# Shaping a Minibinder for Restriction Endonuclease Subunit S

Our target is bacterial restriction endonuclease subunit S, possibly just one domain of it.

Target sequence: MDNSFANRAKIEALKAGATFNNNELCNLFQCSPQGGMRRSRRTNTLVLIRDYTGFNPYDDRWKEDVLLYTGMGLVGDQYFNTAQNKTLYFSGSSTIGIHLFERKNRVYTYVGKVVLAAKPYYGRQSDSMGKDRQVCIFPLRLKKNENDKGYIVEG

Starting binder: MKEILAAALDAMEEILLEENPEKKEEVRKLMKDLKKKFEAGELTDAERYSALKIFLFYMEDEYGDEFLEEARKEAEELERKRRERA

Predicted complex (target, then binder):
Amino acid sequence: MDNSFANRAKIEALKAGATFNNNELCNLFQCSPQGGMRRSRRTNTLVLIRDYTGFNPYDDRWKEDVLLYTGMGLVGDQYFNTAQNKTLYFSGSSTIGIHLFERKNRVYTYVGKVVLAAKPYYGRQSDSMGKDRQVCIFPLRLKKNENDKGYIVEG
Amino acid sequence: MKEILAAALDAMEEILLEENPEKKEEVRKLMKDLKKKFEAGELTDAERYSALKIFLFYMEDEYGDEFLEEARKEAEELERKRRERA
């Protein structure tokens, strides 16, 4: 189903706890079926996937009501100016909607719309090959209302 | 297990290129080295773990549980070994 207007209306109607398989999610958001950060220009969205399984290559953490979400990049250092890390870094000054899903056992459960809770920063994690490297850390929180843009990075 | 590792390595290059679009040369070099080691039977435990972990995370939706059962068991054993060294 490739009607971006109808899809945007369905996305805006999503409720926390709604469940999808990967095909349903990708058809709705019109995004890539793979990856943890999936941009769609057609639906003007960035889908973020957080996985509860022990095989998640990123070290994402909730700290109270803030999710410390690790950026995109499986090998070597991550930087705020590349790929979807840039999209998320500047998201407070764009119209893009950011949608968080949690995945367990092939089921994607909608958490809600999110925004930057604070300024993104660099941290240290192992890469997918076990090498220590720089990562992007994005503090995220649930969007409070339609006018909530979250933290806005200057520049 | 050999078939599963071959599938994991085949998928891994595309996954890494998508997740690291700014590092295409580095990814291709890494994958060439890993595939050469695989053909020679020389992949280390760490390299096998990395390949299986990425495969299970990104490709689980593309395969049934029966196909992936051996991959999961091997990844769990390799994870246990890794944690014991930490």

Every structure and binding effect we discuss comes from computation, and none has been measured.

## Candidate 1

We begin with three binder mutations: Glu18 to Leu, Leu30 to Gln and Ala75 to Leu. In the starting design, our reference, Glu18 grazes target Gln34 and Met72, Leu30 rests on target Met129, and Ala75 on target Phe55.

Predicted affinity decreases, so we keep the reference. The new side chains reach Gln34, Met129 and Phe55 respectively, but binder Leu34 and Ser50 lose Met129. A polar glutamine may unsettle that greasy patch, though we cannot separate the three effects.

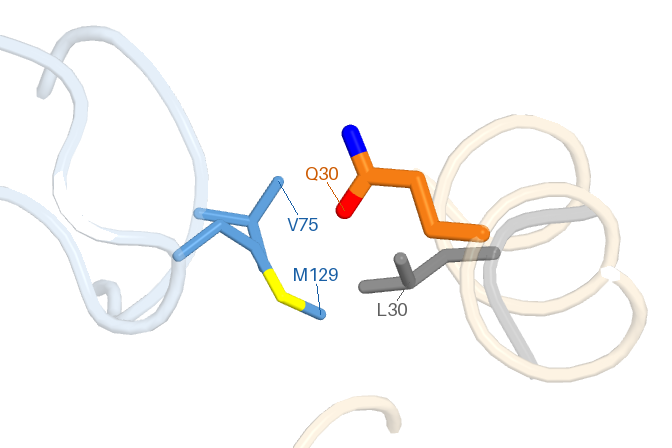
Leu30 to Gln near target Val75 and Met129, with the old side chain gray, the new one orange and target residues blue. Only one of the repeated predictions is pictured each time, with dashes for its possible hydrogen bonds; some don't hold up in repeat predictions, and the text doesn't count them.

## Candidate 2

Next, Glu18 goes to Arg, and binder Tyr58, which lies against target Gly35 and Leu74, goes to Phe.

The modelled interface improves, and this becomes the reference. Arg18 hydrogen-bonds to target Gln34, while Phe58 keeps the old ring's contacts. Arginine's reach could be helping, or the removal of a hydroxyl from nonpolar surroundings, or both.

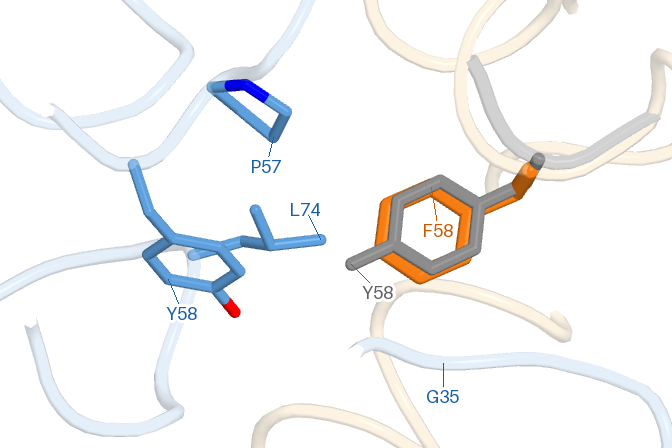
Binder Tyr58 to Phe, with target Gly35, Pro57, Tyr58 and Leu74.

## Candidate 3

Now take Glu19 to Gln and Ala75 to Phe. Glu19 hydrogen-bonds to the target's Tyr58 and leans on its Leu74; Ala75 touches target Phe55.

Predicted affinity is essentially unchanged, and the reference stays. Gln19 keeps Leu74 without the hydrogen bond, and Phe75 finds no stable partner. Apparently neither lost contact is indispensable.

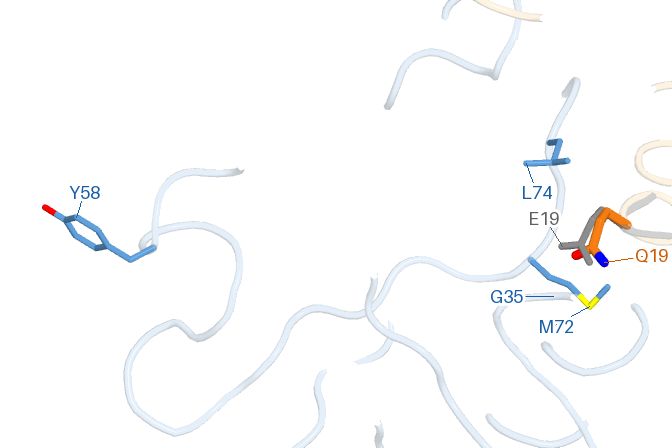
Glu19 to Gln, with target Gly35, Tyr58, Met72 and Leu74.

## Candidate 4

Here we have Lys23 to Tyr, Glu60 to Pro and Arg72 to Glu. Lys23 hydrogen-bonds to the backbone of target Val75 and Asp77. Glu60 pairs with target Arg103 and holds Arg106 through a backbone hydrogen bond, and Arg72 lies on target Phe55.

This combination is expected to hurt, so we drop it. Tyr23 keeps the bond to Asp77 but loses the one to Val75. Pro60 merely touches Arg106, binder Asp61 loses its salt bridge to Arg103, and binder Tyr63 loses its bond to Arg106. Proline could be distorting the end of the third helix, although Glu72 also reverses a charge.

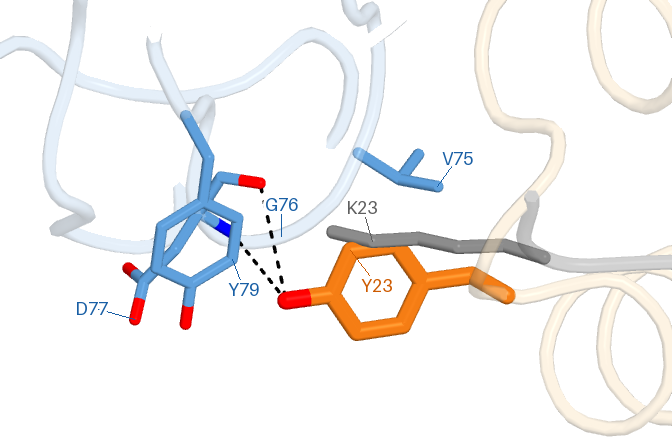
Lys23 to Tyr, with target Val75, Gly76, Asp77 and Tyr79.

## Candidate 5

Consider Glu19 to Arg, Pro21 to Gly and Asp65 to Glu. Glu19 binds target Tyr58, Pro21 brushes target Ala83 from the first loop, and Asp65 forms a salt bridge with target Arg106.

These mutations are predicted to destabilize the complex severely, and we discard them. No reliable binding arrangement emerges, so we have no new contacts to read. A reversed charge, a looser loop and a longer acid are all possible causes.

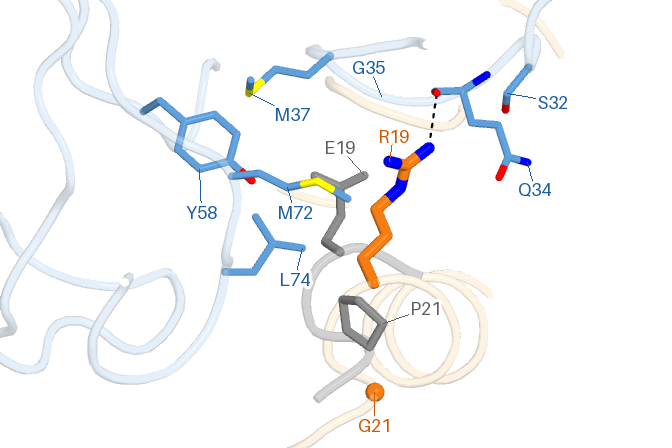
Glu19 to Arg and Pro21 to Gly, with target residues including Gln34, Tyr58, Met72 and Leu74.

## Candidate 6

The mutations are Leu34 to Lys, Glu60 to Pro and Asp61 to Glu. Leu34 sits on target Met129, and Glu60 engages target Arg103 and Arg106. Asp61 touches target Asn22, pairs with Arg103 and hydrogen-bonds to target Tyr108.

The modelled interface deteriorates sharply, and the reference stands. The binder's placement is now uncertain. Proline is again a suspect, but so are a charge on the methionine patch and extra length at position 61.

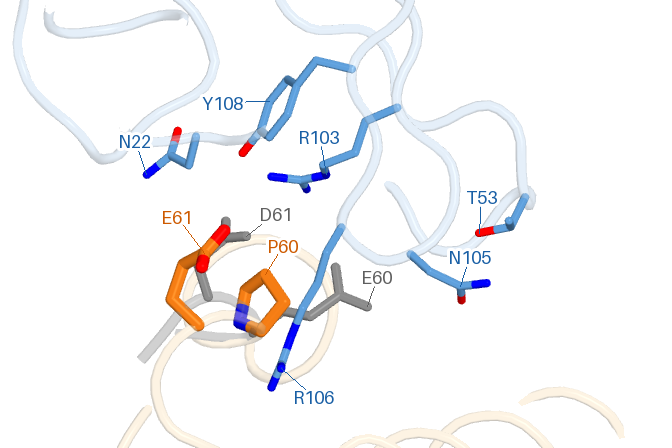
Glu60 to Pro and Asp61 to Glu, with target residues including Asn22, Arg103, Arg106 and Tyr108.

## Candidate 7

We now combine Ile54 to Ser, Asp61 to Glu and Asp65 to Gly. Ile54 rests against target Ser128, and the aspartates pair with target Arg103 and Arg106 respectively.

Predicted affinity decreases steeply, so nothing is kept. There is no dependable model of the complex. Glycine cannot form a salt bridge and serine offers little nonpolar surface, which may compound any misfit of Glu61.

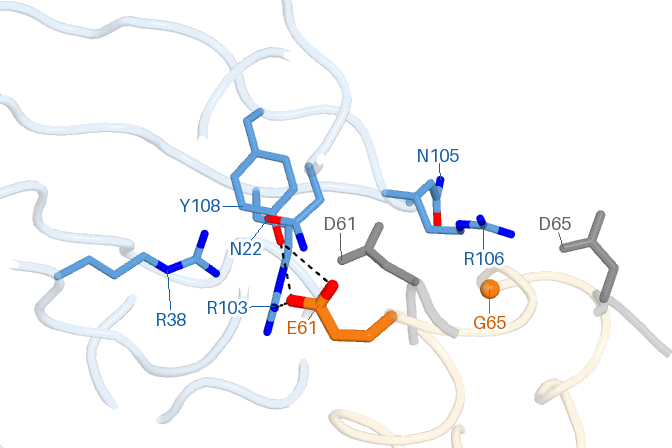
Asp61 to Glu and Asp65 to Gly, with target residues including Arg103, Arg106 and Tyr108.

## Candidate 8

This time Glu19, beside target Tyr58 and Leu74, goes to Phe, and Ile54, against target Ser128, goes to Ser.

The pair is expected to hurt badly, and we leave it behind. The binder finds no convincing position. Since glutamine is tolerated at 19, lost charge alone seems an unlikely cause; the ring's bulk or the shrinkage at 54 is more plausible.

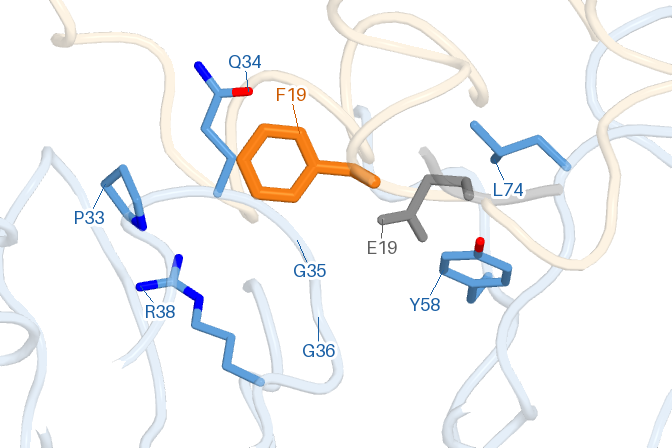
Glu19 to Phe, overlaid on the reference's pose, with target residues including Gln34, Gly35, Tyr58 and Leu74.

## Candidate 9

Three binder glutamates change: Glu22 to Ser, Glu47 to Tyr and Glu76 to Phe. Glu22 lies against target Thr82, while the others only skim target Met129 and Phe55 respectively.

We see a large decrease in predicted affinity and keep the reference. No trustworthy pose appears, and such light original contacts do not explain why.

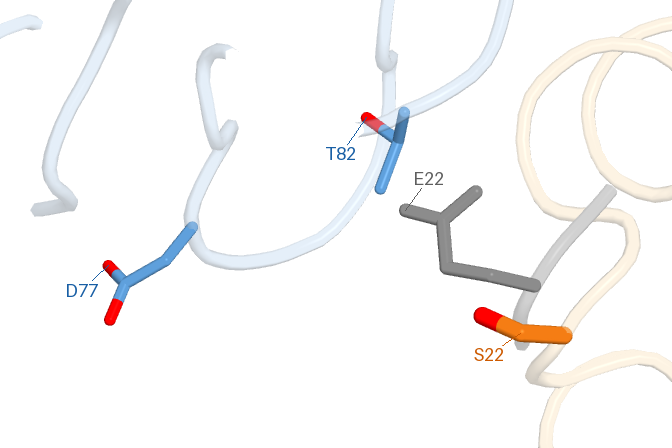
Glu22 to Ser, overlaid on the reference's pose, with target Asp77 and Thr82.

## Candidate 10

Next come Met12 to Trp, Lys53 to Met and Asp65 to Trp. Met12 is at the fringe of target Met129, Lys53 lies across target Phe55 and Pro57, and Asp65 pairs with target Arg106.

The set is predicted to destabilize the complex greatly and is not retained. Without a credible pose, we can only suspect crowding by the tryptophans or the missing salt bridge. Notice that three different replacements of Asp65 have now fared poorly, always alongside other mutations.

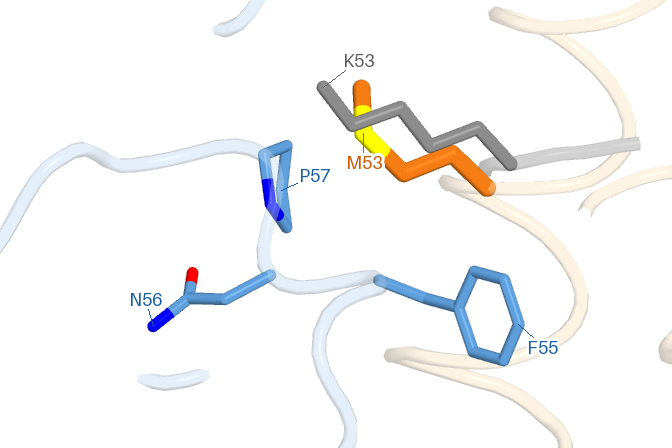
Lys53 to Met, with target Phe55, Asn56 and Pro57.

## Candidate 11

Take Glu19 to Phe again, with Ser50 to Ile and Glu62 to Ala. Glu19 binds target Tyr58, Ser50 hydrogen-bonds to the backbone of target Ser128 and touches Met129, and Glu62 grazes target Gln34.

The modelled interface deteriorates drastically, so the reference holds. The docking is again unresolved. Phe19 is shared with candidate 8, which raises suspicion, but a branched isoleucine might also crowd the target's backbone.

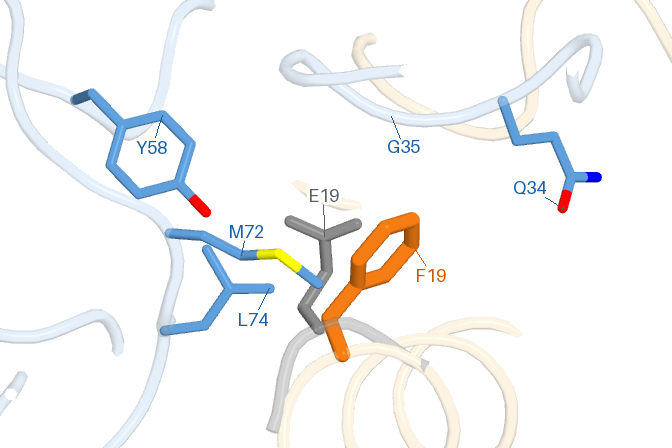
Glu19 to Phe, with target Gln34, Gly35, Tyr58, Met72 and Leu74.

## Candidate 12

Now we make Asn20 to Asp, Phe57 to Tyr and Leu68 to Ile. Asn20 hydrogen-bonds to the backbone of target Leu74 and Val75. Phe57 nestles among target Asp51, Phe55, Asn56 and Pro57, with a backbone hydrogen bond to Arg103. Leu68 just reaches target Arg106.

Predicted affinity increases, and all three enter the reference. Asp20 preserves the backbone bonds and adds packing on Leu74. Tyr57 keeps the old contacts except Phe55, which binder Tyr49 now touches, and Ile68 stays peripheral. Binder Glu60 and Asp61 lose their salt bridges to Arg103, so those seem dispensable. Closer packing may explain the gain, but no single mutation can claim it.

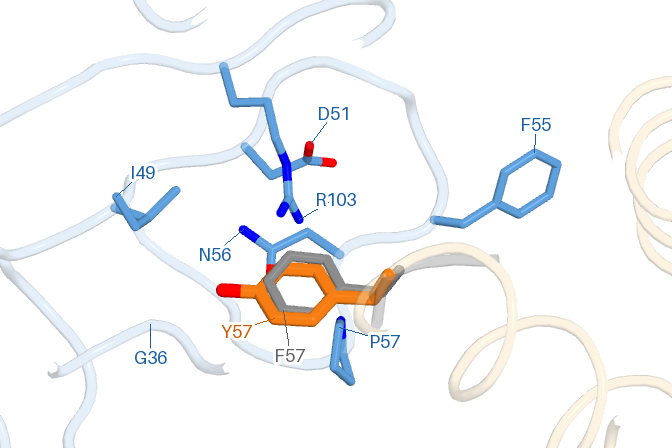
Phe57 to Tyr, with target residues including Asp51, Phe55, Asn56, Pro57 and Arg103.

## Candidate 13

Here are Met1 to Ser, Lys2 to Arg and Met31 to Ala. None of these binder residues has a lasting contact with the target.

They are predicted to stabilize the complex, and we carry them forward. The new residues make no steady contact either. Elsewhere, binder Val27 reaches target Val75 and binder Gly64 gains a backbone hydrogen bond to target Arg106, while Leu16 loses Val75 and Arg18 loses its bond to target Gln34. The effect is presumably indirect, perhaps through how the helices settle.

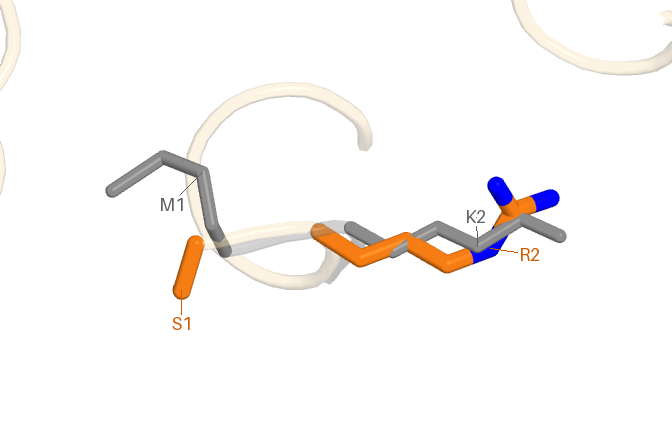
Met1 to Ser and Lys2 to Arg, with no target residue close enough to show.

## Candidate 14

We turn to Leu16 to Phe, Asp20 to Lys and Tyr57 to His. Leu16 touches target Leu74, Asp20 grips the neighbouring target backbone, and Tyr57 sits among target Asp51, Asn56, Pro57 and Tyr58.

This is expected to hurt severely, and we retain the reference. No well-defined complex results. Lysine cannot accept hydrogen bonds as asparagine and aspartate do, which may matter, as may a bulkier residue at 16 or a smaller, more polar ring at 57.

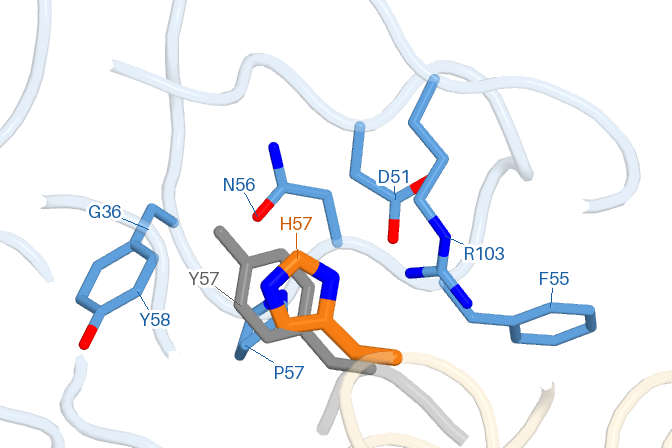
Tyr57 to His, with target residues including Asp51, Asn56, Pro57, Tyr58 and Arg103.

## Candidate 15

The mutations here are Glu19 to Gln, Glu39 to Ala and Arg72 to Lys. Glu19 contacts target Tyr58 and Leu74, Glu39 has no regular partner, and Arg72 rests on target Phe55.

The modelled interface holds level, and the reference stays. Gln19 again keeps only Leu74. Lys72 retains Phe55 and adds a hydrogen bond to target Asn105, reminding us that an extra bond need not bring a net gain.

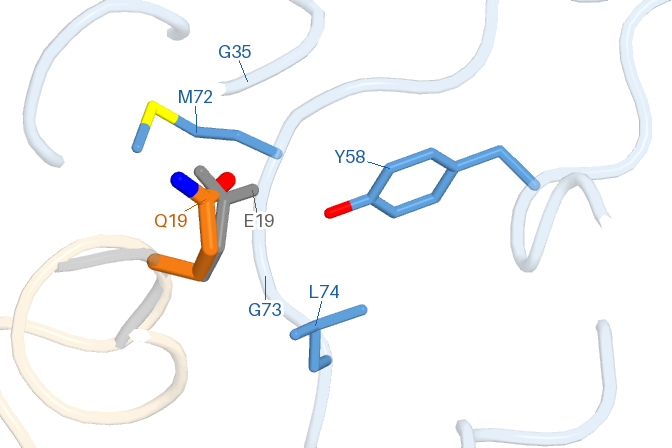
Glu19 to Gln, with target Gly35, Tyr58, Met72, Gly73 and Leu74.

## Candidate 16

Consider Leu16 to Gln with Ala75 to Leu. The old residues touch target Leu74 and Phe55 respectively.

Predicted affinity decreases sharply, and both are dropped. Yet Gln16 touches target Leu74 and Val75 and hydrogen-bonds to Ser128, and Leu75 keeps Phe55. Meanwhile, binder Val27 loses Val75 and binder Leu56 loses Phe55. Burying a polar amide may be costly. Leu75, also present in candidate 1, could contribute, though hardly through size alone, since phenylalanine is tolerated there.

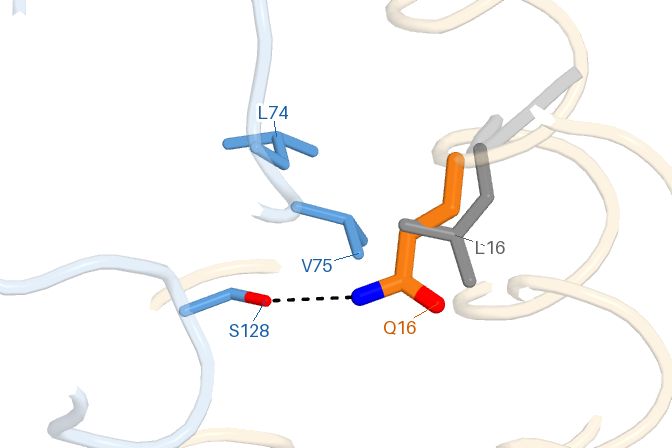
Leu16 to Gln, with target Leu74, Val75 and Ser128.

## Candidate 17

Next we try Glu60 to Leu, Tyr63 to Met and Phe67 to Val. Glu60 and Tyr63 both make backbone hydrogen bonds to target Arg106, and Glu60 lies near the like-charged target Asp51. Phe67 has no consistent target contact.

We find no appreciable shift in predicted affinity and keep the reference. Leu60 packs against target Arg103 and Arg106, and both backbone bonds survive, although binder Gly64 loses its own. The main chain appears to matter most here, which would fit the poor results with proline.

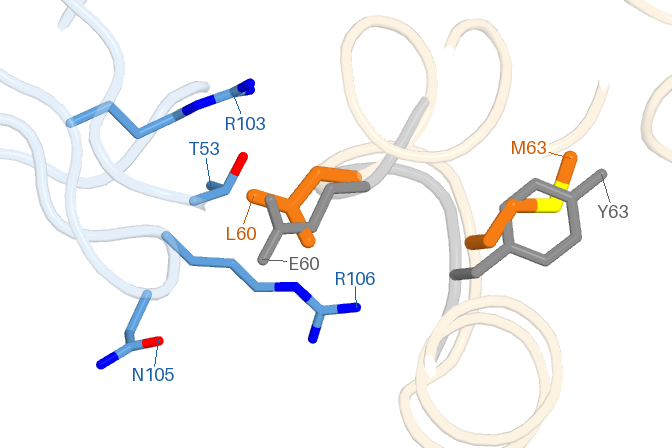
Glu60 to Leu and Tyr63 to Met, with target Thr53, Arg103, Asn105 and Arg106.

## Candidate 18

Now Ser50 goes to Asn and Tyr63 to Met. Ser50 bonds to the backbone of target Ser128 and touches Met129; Tyr63 makes its backbone bond to target Arg106.

The pair is expected to neither help nor hurt, so the reference stays. Met63 preserves its bond, while Asn50 simply rests against Ser128. The serine's hydrogen bond therefore looks optional.

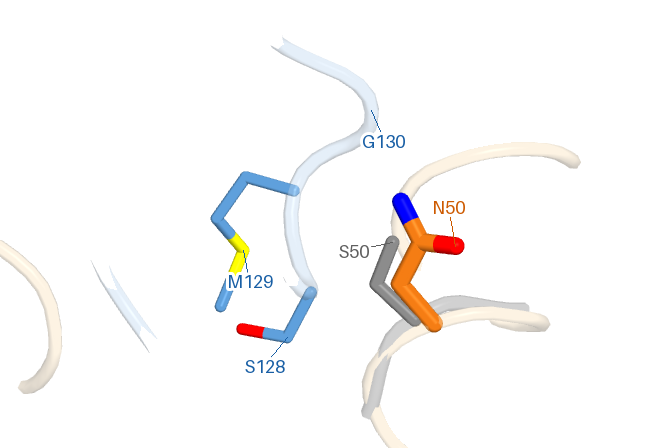
Ser50 to Asn, with target Ser128, Met129 and Gly130.

## What the target asks of a binder

The best design is candidate 13, which includes the mutations from candidates 2 and 12. Its modelled interface is confident and greatly improved over the start.

Final binder: SREILAAALDAMEEILLREDPEKKEEVRKLAKDLKKKFEAGELTDAERYSALKIFLYFMEDEYGDEFIEEARKEAEELERKRRERA

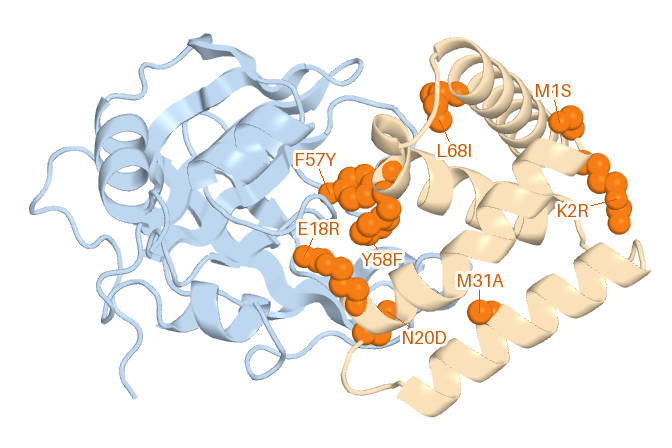
The final complex, with the target pale blue, the binder pale orange and side chains that differ from the start as orange spheres.

Because the mutations come in groups, each lesson is an inference. Around target Leu74, Val75 and Met129, the predictions favor nonpolar binder residues: Leu16, Val27, Leu30, Leu34 and Phe58, with Ile54 against nearby Ser128. In the first loop, they favor a short hydrogen-bond acceptor such as Asp20, with Lys23 also binding the target's backbone.

In the third helix, they favor a large aromatic at 57 beside target Pro57, while binder Tyr49, Lys53 and Leu56 surround target Phe55. Asp61 suits target Tyr108. Target Arg106 is best met by Asp65 and by backbone hydrogen bonds around binder positions 60 to 64.

There is room for glutamine at 19, asparagine at 50, leucine at 60, methionine at 63 and lysine at 72. The predictions argue against polar replacements in the nonpolar patch, phenylalanine or arginine at 19, proline at 60, leucine at 75, lengthening Asp61 and replacing Asp65.